Scientist: The target is the probable septum site-determining protein MinC from Clostridiaceae: MFRDGITIKGNKEGLNVIININSFKDFDEMLDAFIAKLSKGKRFYKGCTLRITTQLKEINERNTRKLKDILFDEFLIKDCIFEDSDENKSKVFSGIYEGRTKFLRRTVRSGQIIKYSGNVVIVGDVNPGSEIYAGGNVIVFGILRGDVHAGSTGNDKAIIAALRLQPKILQIANRISRAPEDDDKPDYPEVARLKGDAIIVEPYSPNKFNI

The starting minibinder is: SEAIERLRREMARQLRTFQNFQRDMMGIMAGTFASPRDAEEPLAIVLAYIKGTWARTLERVEREIRAQ

Co-folded model of the target and the binder:
Amino acid sequence: MFRDGITIKGNKEGLNVIININSFKDFDEMLDAFIAKLSKGKRFYKGCTLRITTQLKEINERNTRKLKDILFDEFLIKDCIFEDSDENKSKVFSGIYEGRTKFLRRTVRSGQIIKYSGNVVIVGDVNPGSEIYAGGNVIVFGILRGDVHAGSTGNDKAIIAALRLQPKILQIANRISRAPEDDDKPDYPEVARLKGDAIIVEPYSPNKFNI
Amino acid sequence: SEAIERLRREMARQLRTFQNFQRDMMGIMAGTFASPRDAEEPLAIVLAYIKGTWARTLERVEREIRAQ
């Protein structure tokens, strides 16, 4: 619903709540809507940290305390962190804010560096001269031509996958591979992973993922 | 005309491969979302991107072949 004033999204470690407080008549109407939305999944939210992004100028300290008390007392929320929506608008599309996966809808251009301790998913291209470092997997829905390092925390089960996998350098955990000079540029998806001590790059096959 | 039809078949096969790839890659990361619902929007965005890219590529190739 485009006019829903409250969106809840998140991961195992926390929930990102986006409240457009101006879509409600007052704080109490927003509060009632928020409680109703949380009540639908009450057990799911127990023990979570909520990151609430809203127009902080529209909420006074009394209402902040009231909201926190309800969240702690009725939903057993572990912690509640308030963020101003004006300062948080540029980096993460509205579906996923914080998780073990960083999800980006953009082209990564020459000179840009993406670093994240979890997985990185990019919808777009990764151009030559760019660099991606992920503690987990790297997945590119586009052409990957930059330098890429997956499993940077030592996770040797990490993969690198792309619709077209054309990096000059790819690294998984502690192993490095360079593209051959005369390498053809296949037009099908490929997956890079460790097999034993070596990085292998192979055509994507659904049979390897349906087992 | 026969060349166009062979190209269409090859591109249809590529689209199926891309859709299967998207499903499998998002499936590998399913446990990194707080719930399966939280994965729905990323999944839809990726699928729309793949379908849109496919449609534009097909239109361009068909025009180029027919203009020949």

Colleague: All structures and binding outcomes here are computed rather than measured, resting on scores of predicted interfaces.

Scientist: The first variant changes the binder's Thr32 to Tyr and Tyr49 to Gly. Thr32 hydrogen-bonds to target Thr101, and Tyr49 rests against target Val123. What happens?

Colleague: Predicted binding is reduced, so the start remains the incumbent. No reliable pose emerges. Losing either the hydrogen bond or the aromatic contact could be responsible.

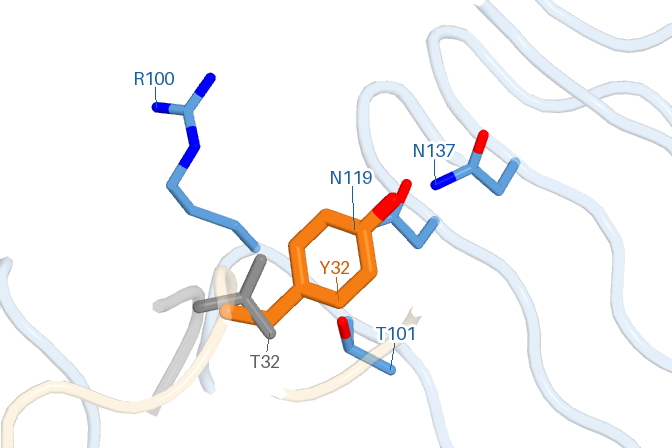
Thr32 to Tyr near target Thr101 and Asn119, with the old side chain gray, the new one orange and target residues blue. Throughout, dashed lines are the polar contacts of just the one model drawn; a bond that most other predictions lack is treated as absent in the text.

Scientist: What about Ile28 to Gly? That isoleucine only grazes target Asn137, Ile159 and Phe209.

Colleague: The variant is inferior by the score and cannot be placed confidently. Glycine may destabilize the first helix, besides removing those light contacts. Ile28 stays.

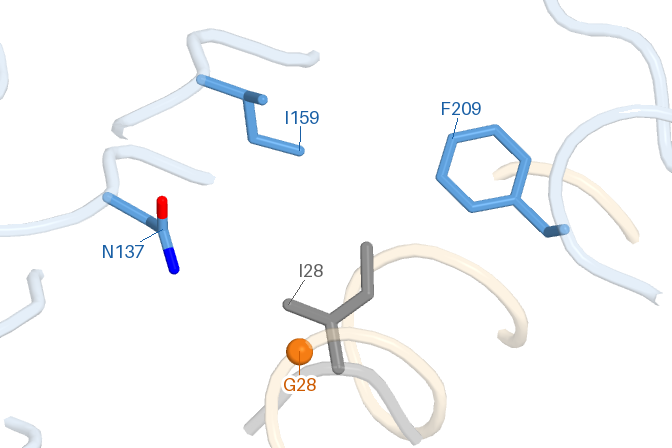
Ile28 to Gly beside target Asn137, Ile159 and Phe209.

Scientist: And Ala34 to Pro, in the binder's loop, where alanine has no lasting target contact?

Colleague: Predicted binding is essentially unchanged, so Ala34 stays. The pose shifts, bringing binder Met25 against target Phe141 and binder Ile45 against target Phe103. Proline makes no steady contact either, and the loop apparently tolerates its rigidity.

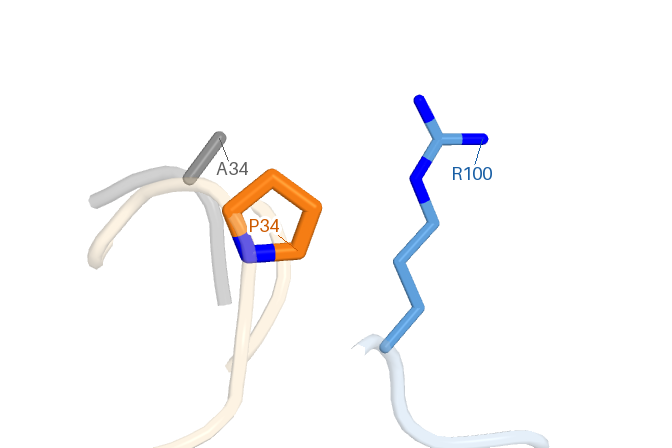
Ala34 to Pro, shown with target Arg100.

Scientist: Next is Phe21 to Val. This first-helix ring sits among target Phe141, Ala161, Ala162, Leu163, Pro189 and Tyr204.

Colleague: That is expected to hurt, and Phe21 stays. There is no dependable pose, but valine is probably too short to fill this hydrophobic pocket.

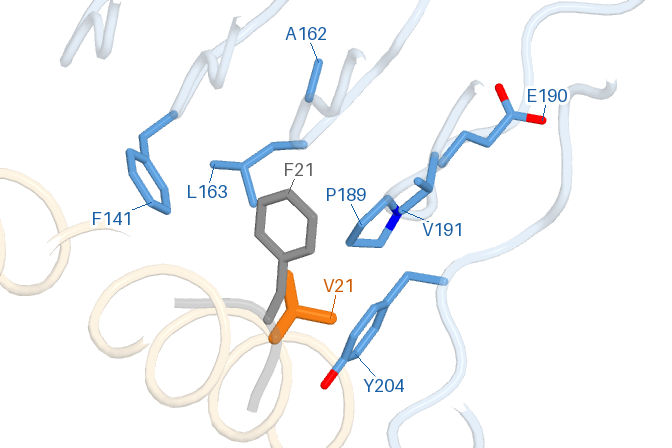
Phe21 to Val among target Phe141, Leu163, Pro189 and Tyr204.

Scientist: How does Asn20 to His fare? Asn20 lies against target Tyr204, with a backbone hydrogen bond to it.

Colleague: It scores about level, and the incumbent stands. Histidine keeps both interactions and reaches target Pro206. In a shifted pose, binder Met25, Thr32 and Ile45 meet target Phe141, Tyr97 and Phe103, respectively, without evident benefit.

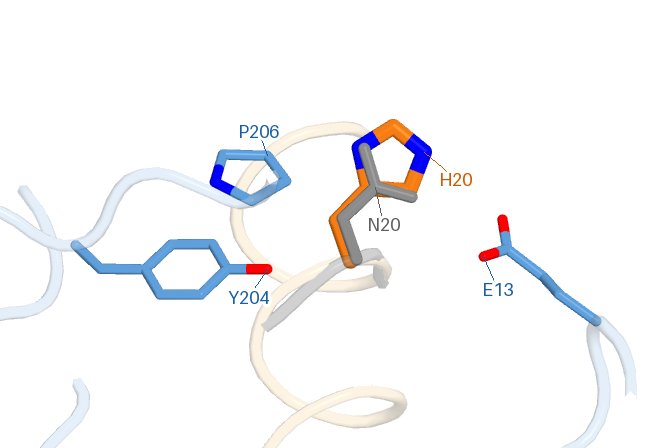
Asn20 to His beside target Tyr204 and Pro206.

Scientist: What of Met29 to Leu? This first-helix methionine touches target Thr101, Asn119, Val121 and Ile139.

Colleague: The variant is a better predicted binder and becomes the incumbent. Leucine keeps those partners except Thr101, while binder Asn20, Met25 and Ile45 gain target Pro206, Phe141 and Phe103, respectively. Similar gains accompany neutral variants, so the likelier reason is that less flexible leucine settles more easily onto this largely nonpolar patch.

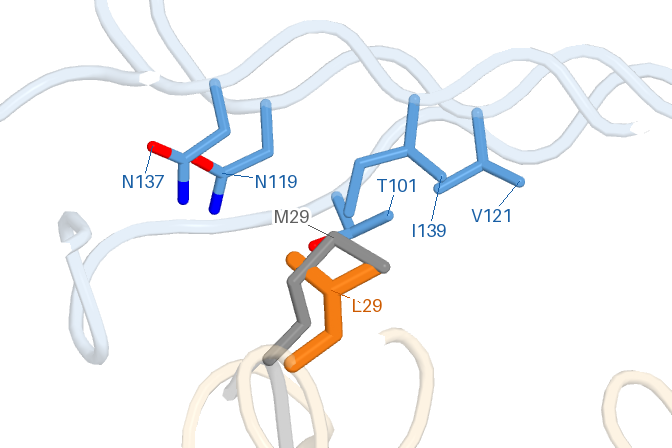
Met29 to Leu near target Thr101, Asn119, Val121 and Ile139.

Scientist: Then Phe18 to Ala, where the ring contacts target Leu163 and Pro189?

Colleague: Predicted binding is improved, and Ala18 is carried forward. Alanine only brushes Leu163, and binder Tyr49 loses a contact with target Phe141. The contacts don't explain the gain, though the ring may crowd this spot.

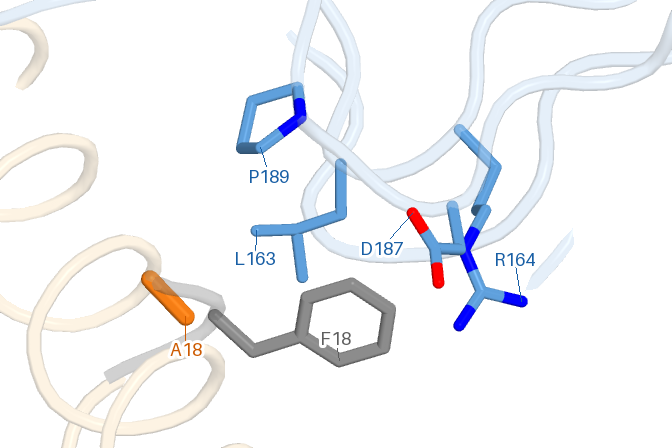
Phe18 to Ala beside target Leu163 and Pro189.

Scientist: Now Phe21 to Tyr comes with Pro42 to Leu. Phe21 occupies its hydrophobic pocket, and Pro42, on the second helix, touches target Phe103.

Colleague: The pair is strongly disfavored by the calculation, and neither is kept. No trustworthy pose results. Burying a tyrosine hydroxyl in that pocket could be costly, but Leu42 may also contribute.

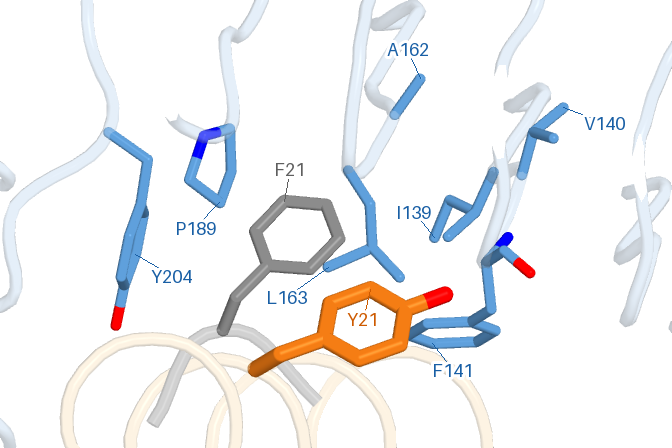
Phe21 to Tyr among target Ile139, Phe141, Leu163 and Tyr204.

Scientist: What does Val46 to Lys do? This second-helix valine lies against target Phe103 and Phe141.

Colleague: It gives a far poorer predicted binder, so Val46 stays. The placement is uncertain, but a charge pressed against those rings would probably lose its surrounding water without compensation.

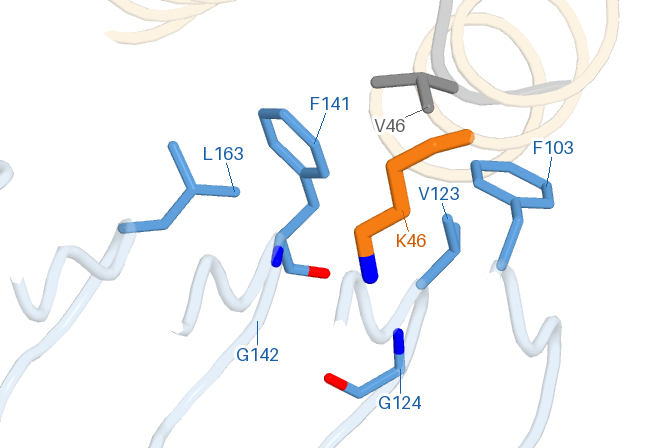
Val46 to Lys near target Phe103, Val123 and Phe141.

Scientist: How about Gln22 to Ala with Ile45 to Trp? Gln22 touches target Phe141, and Ile45 touches target Phe103 and Arg105.

Colleague: This variant is far superior by the score and takes over as incumbent. Ala22 still meets Phe141, while Trp45 keeps only Arg105. Target Phe103 gains binder Met26 and Phe33 but loses Val46, and binder Ile50 reaches target Leu163. Removing a polar side chain beside Phe141 may let the helices seat better, though this pair alone cannot assign credit.

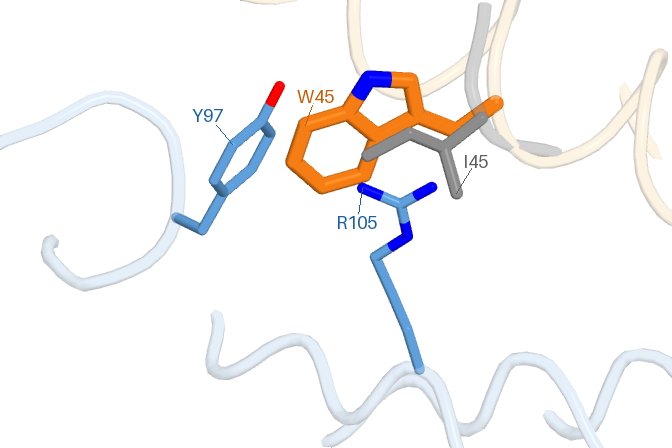
Ile45 to Trp beside target Tyr97 and Arg105.

Scientist: And Asn20 to Gln, where asparagine still touches and hydrogen-bonds to target Tyr204?

Colleague: The calculation has no real preference, so Asn20 stays. Glutamine leans on target Pro206 instead but preserves the backbone hydrogen bond, which may be what matters.

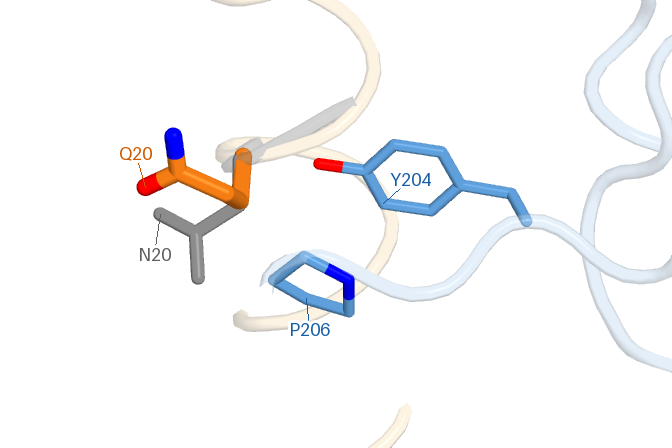
Asn20 to Gln near target Tyr204 and Pro206.

Scientist: Next come Met26 to Ile and Ile28 to Met. Met26 contacts target Phe103, while Ile28 skims target Asn137 and Ile159.

Colleague: Predicted binding is about the same, and neither is adopted. Ile26 touches target Phe103 and Phe141, and Met28 meets target Tyr97 and Ile159. These hydrophobic exchanges may be equivalent, or their effects may cancel.

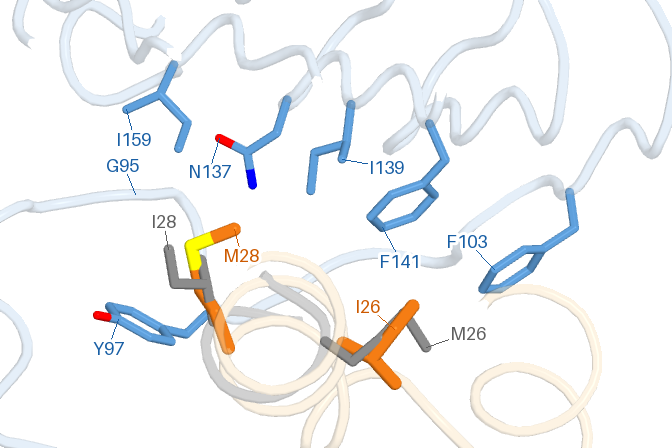
Met26 to Ile and Ile28 to Met with target Tyr97, Phe103, Phe141 and Ile159.

Scientist: What about Pro42 to Lys, at the proline resting on target Phe103?

Colleague: It is expected to help, and Lys42 joins the incumbent. Lysine keeps that contact, although its charge lies near the likewise positive target Arg105. Binder Phe33, Trp45 and Val46 gain target Thr101, Val123 and Phe103, respectively. Replacing proline may let the second helix settle enough to outweigh the repulsion.

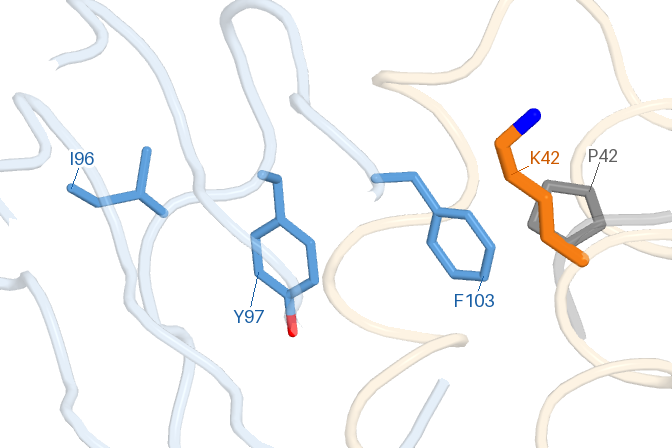
Pro42 to Lys near target Ile96, Tyr97 and Phe103.

Scientist: And Ala22 to Leu, where alanine meets target Phe141?

Colleague: That is disfavored by the calculation, so Ala22 stays. Leucine still touches Phe141, and binder Leu29 gains target Ile139, but binder Thr32 and Phe33 lose target Glu98 and Thr101, respectively. Extra bulk probably disturbs how the first helix sits.

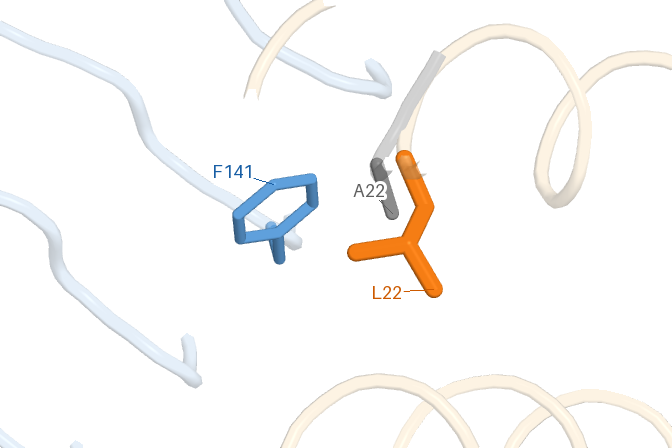
Ala22 to Leu beside target Phe141.

Scientist: How does Asn20 to Gln fare in this incumbent, with asparagine again against target Tyr204?

Colleague: Predicted binding is again about unchanged, and Asn20 remains. Glutamine retains the Tyr204 contact and backbone hydrogen bond and adds target Pro206, which seems to offer little.

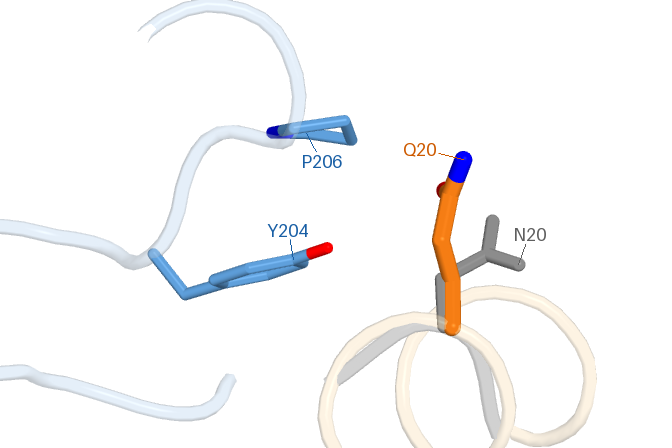
Asn20 to Gln with target Tyr204 and Pro206.

Scientist: What about Trp45 to Ile? The tryptophan now spans target Phe103, Arg105 and Val123.

Colleague: The two score about alike, so Trp45 stays. Isoleucine keeps Phe103 and Arg105, which apparently suffices. This suggests that Ala22 supplies much of the earlier paired gain, although the comparison now includes Lys42.

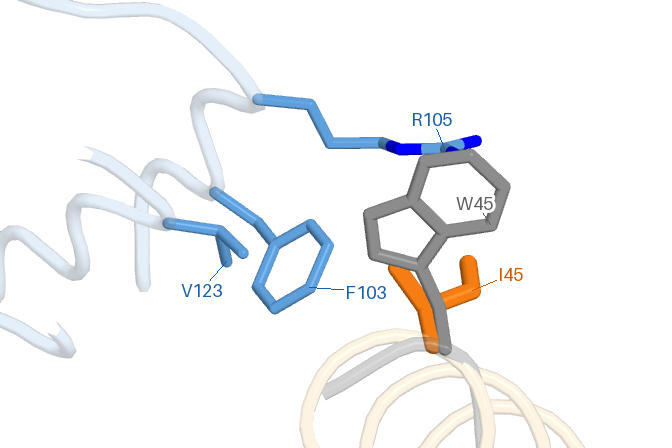
Trp45 to Ile beside target Phe103, Arg105 and Val123.

Scientist: And Gln14 to Lys? This first-helix glutamine hydrogen-bonds to target Asp187.

Colleague: It is expected to make little difference, and Gln14 stays. Lysine forms a salt bridge with Asp187, and binder Glu10 no longer sits near that like charge, while binder Ile28 loses target Tyr97. Competition from water may leave the salt bridge worth no more than the hydrogen bond.

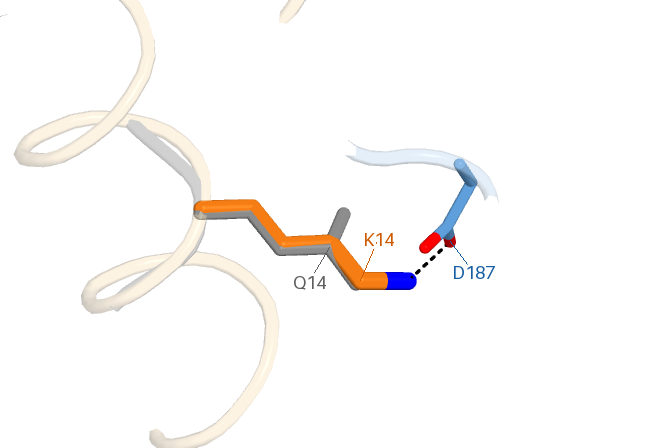
Gln14 to Lys beside target Asp187.

Scientist: Which design is best overall?

Colleague: The incumbent carrying Phe18 to Ala, Gln22 to Ala, Met29 to Leu, Pro42 to Lys and Ile45 to Trp. It is a far better predicted binder than the start, with a confidently modelled interface: SEAIERLRREMARQLRTAQNFARDMMGILAGTFASPRDAEEKLAWVLAYIKGTWARTLERVEREIRAQ

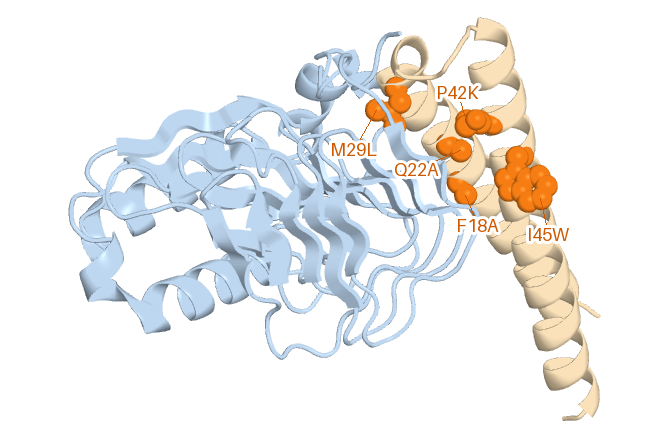
The final complex, with the target pale blue, the binder pale orange and side chains that differ from the start as orange spheres.

Scientist: So what does this target want from a binder?

Colleague: The predictions favor a well-fitted hydrophobic face. On the binder's first helix, that means phenylalanine at 21, in the pocket lined by target Phe141, Leu163 and Tyr204, with small alanines at 18 and 22 and leucine at 29. Binder Asp24 and Thr32 supply modelled hydrogen bonds to target Tyr204 and Thr101, though neither is tested alone.

On the second helix, they favor nonpolar valine at 46, against target Phe103 and Phe141, and lysine over proline at 42. Isoleucine and tryptophan both serve at 45, and positions 14 and 20 tolerate the polar alternatives tried.

They argue against shrinking binder Phe21 to valine, enlarging Ala22, putting glycine at 28 and, especially, placing lysine at 46. Tyr21 with Leu42 is strongly disfavored and Tyr32 with Gly49 less so, but each is judged only as a pair.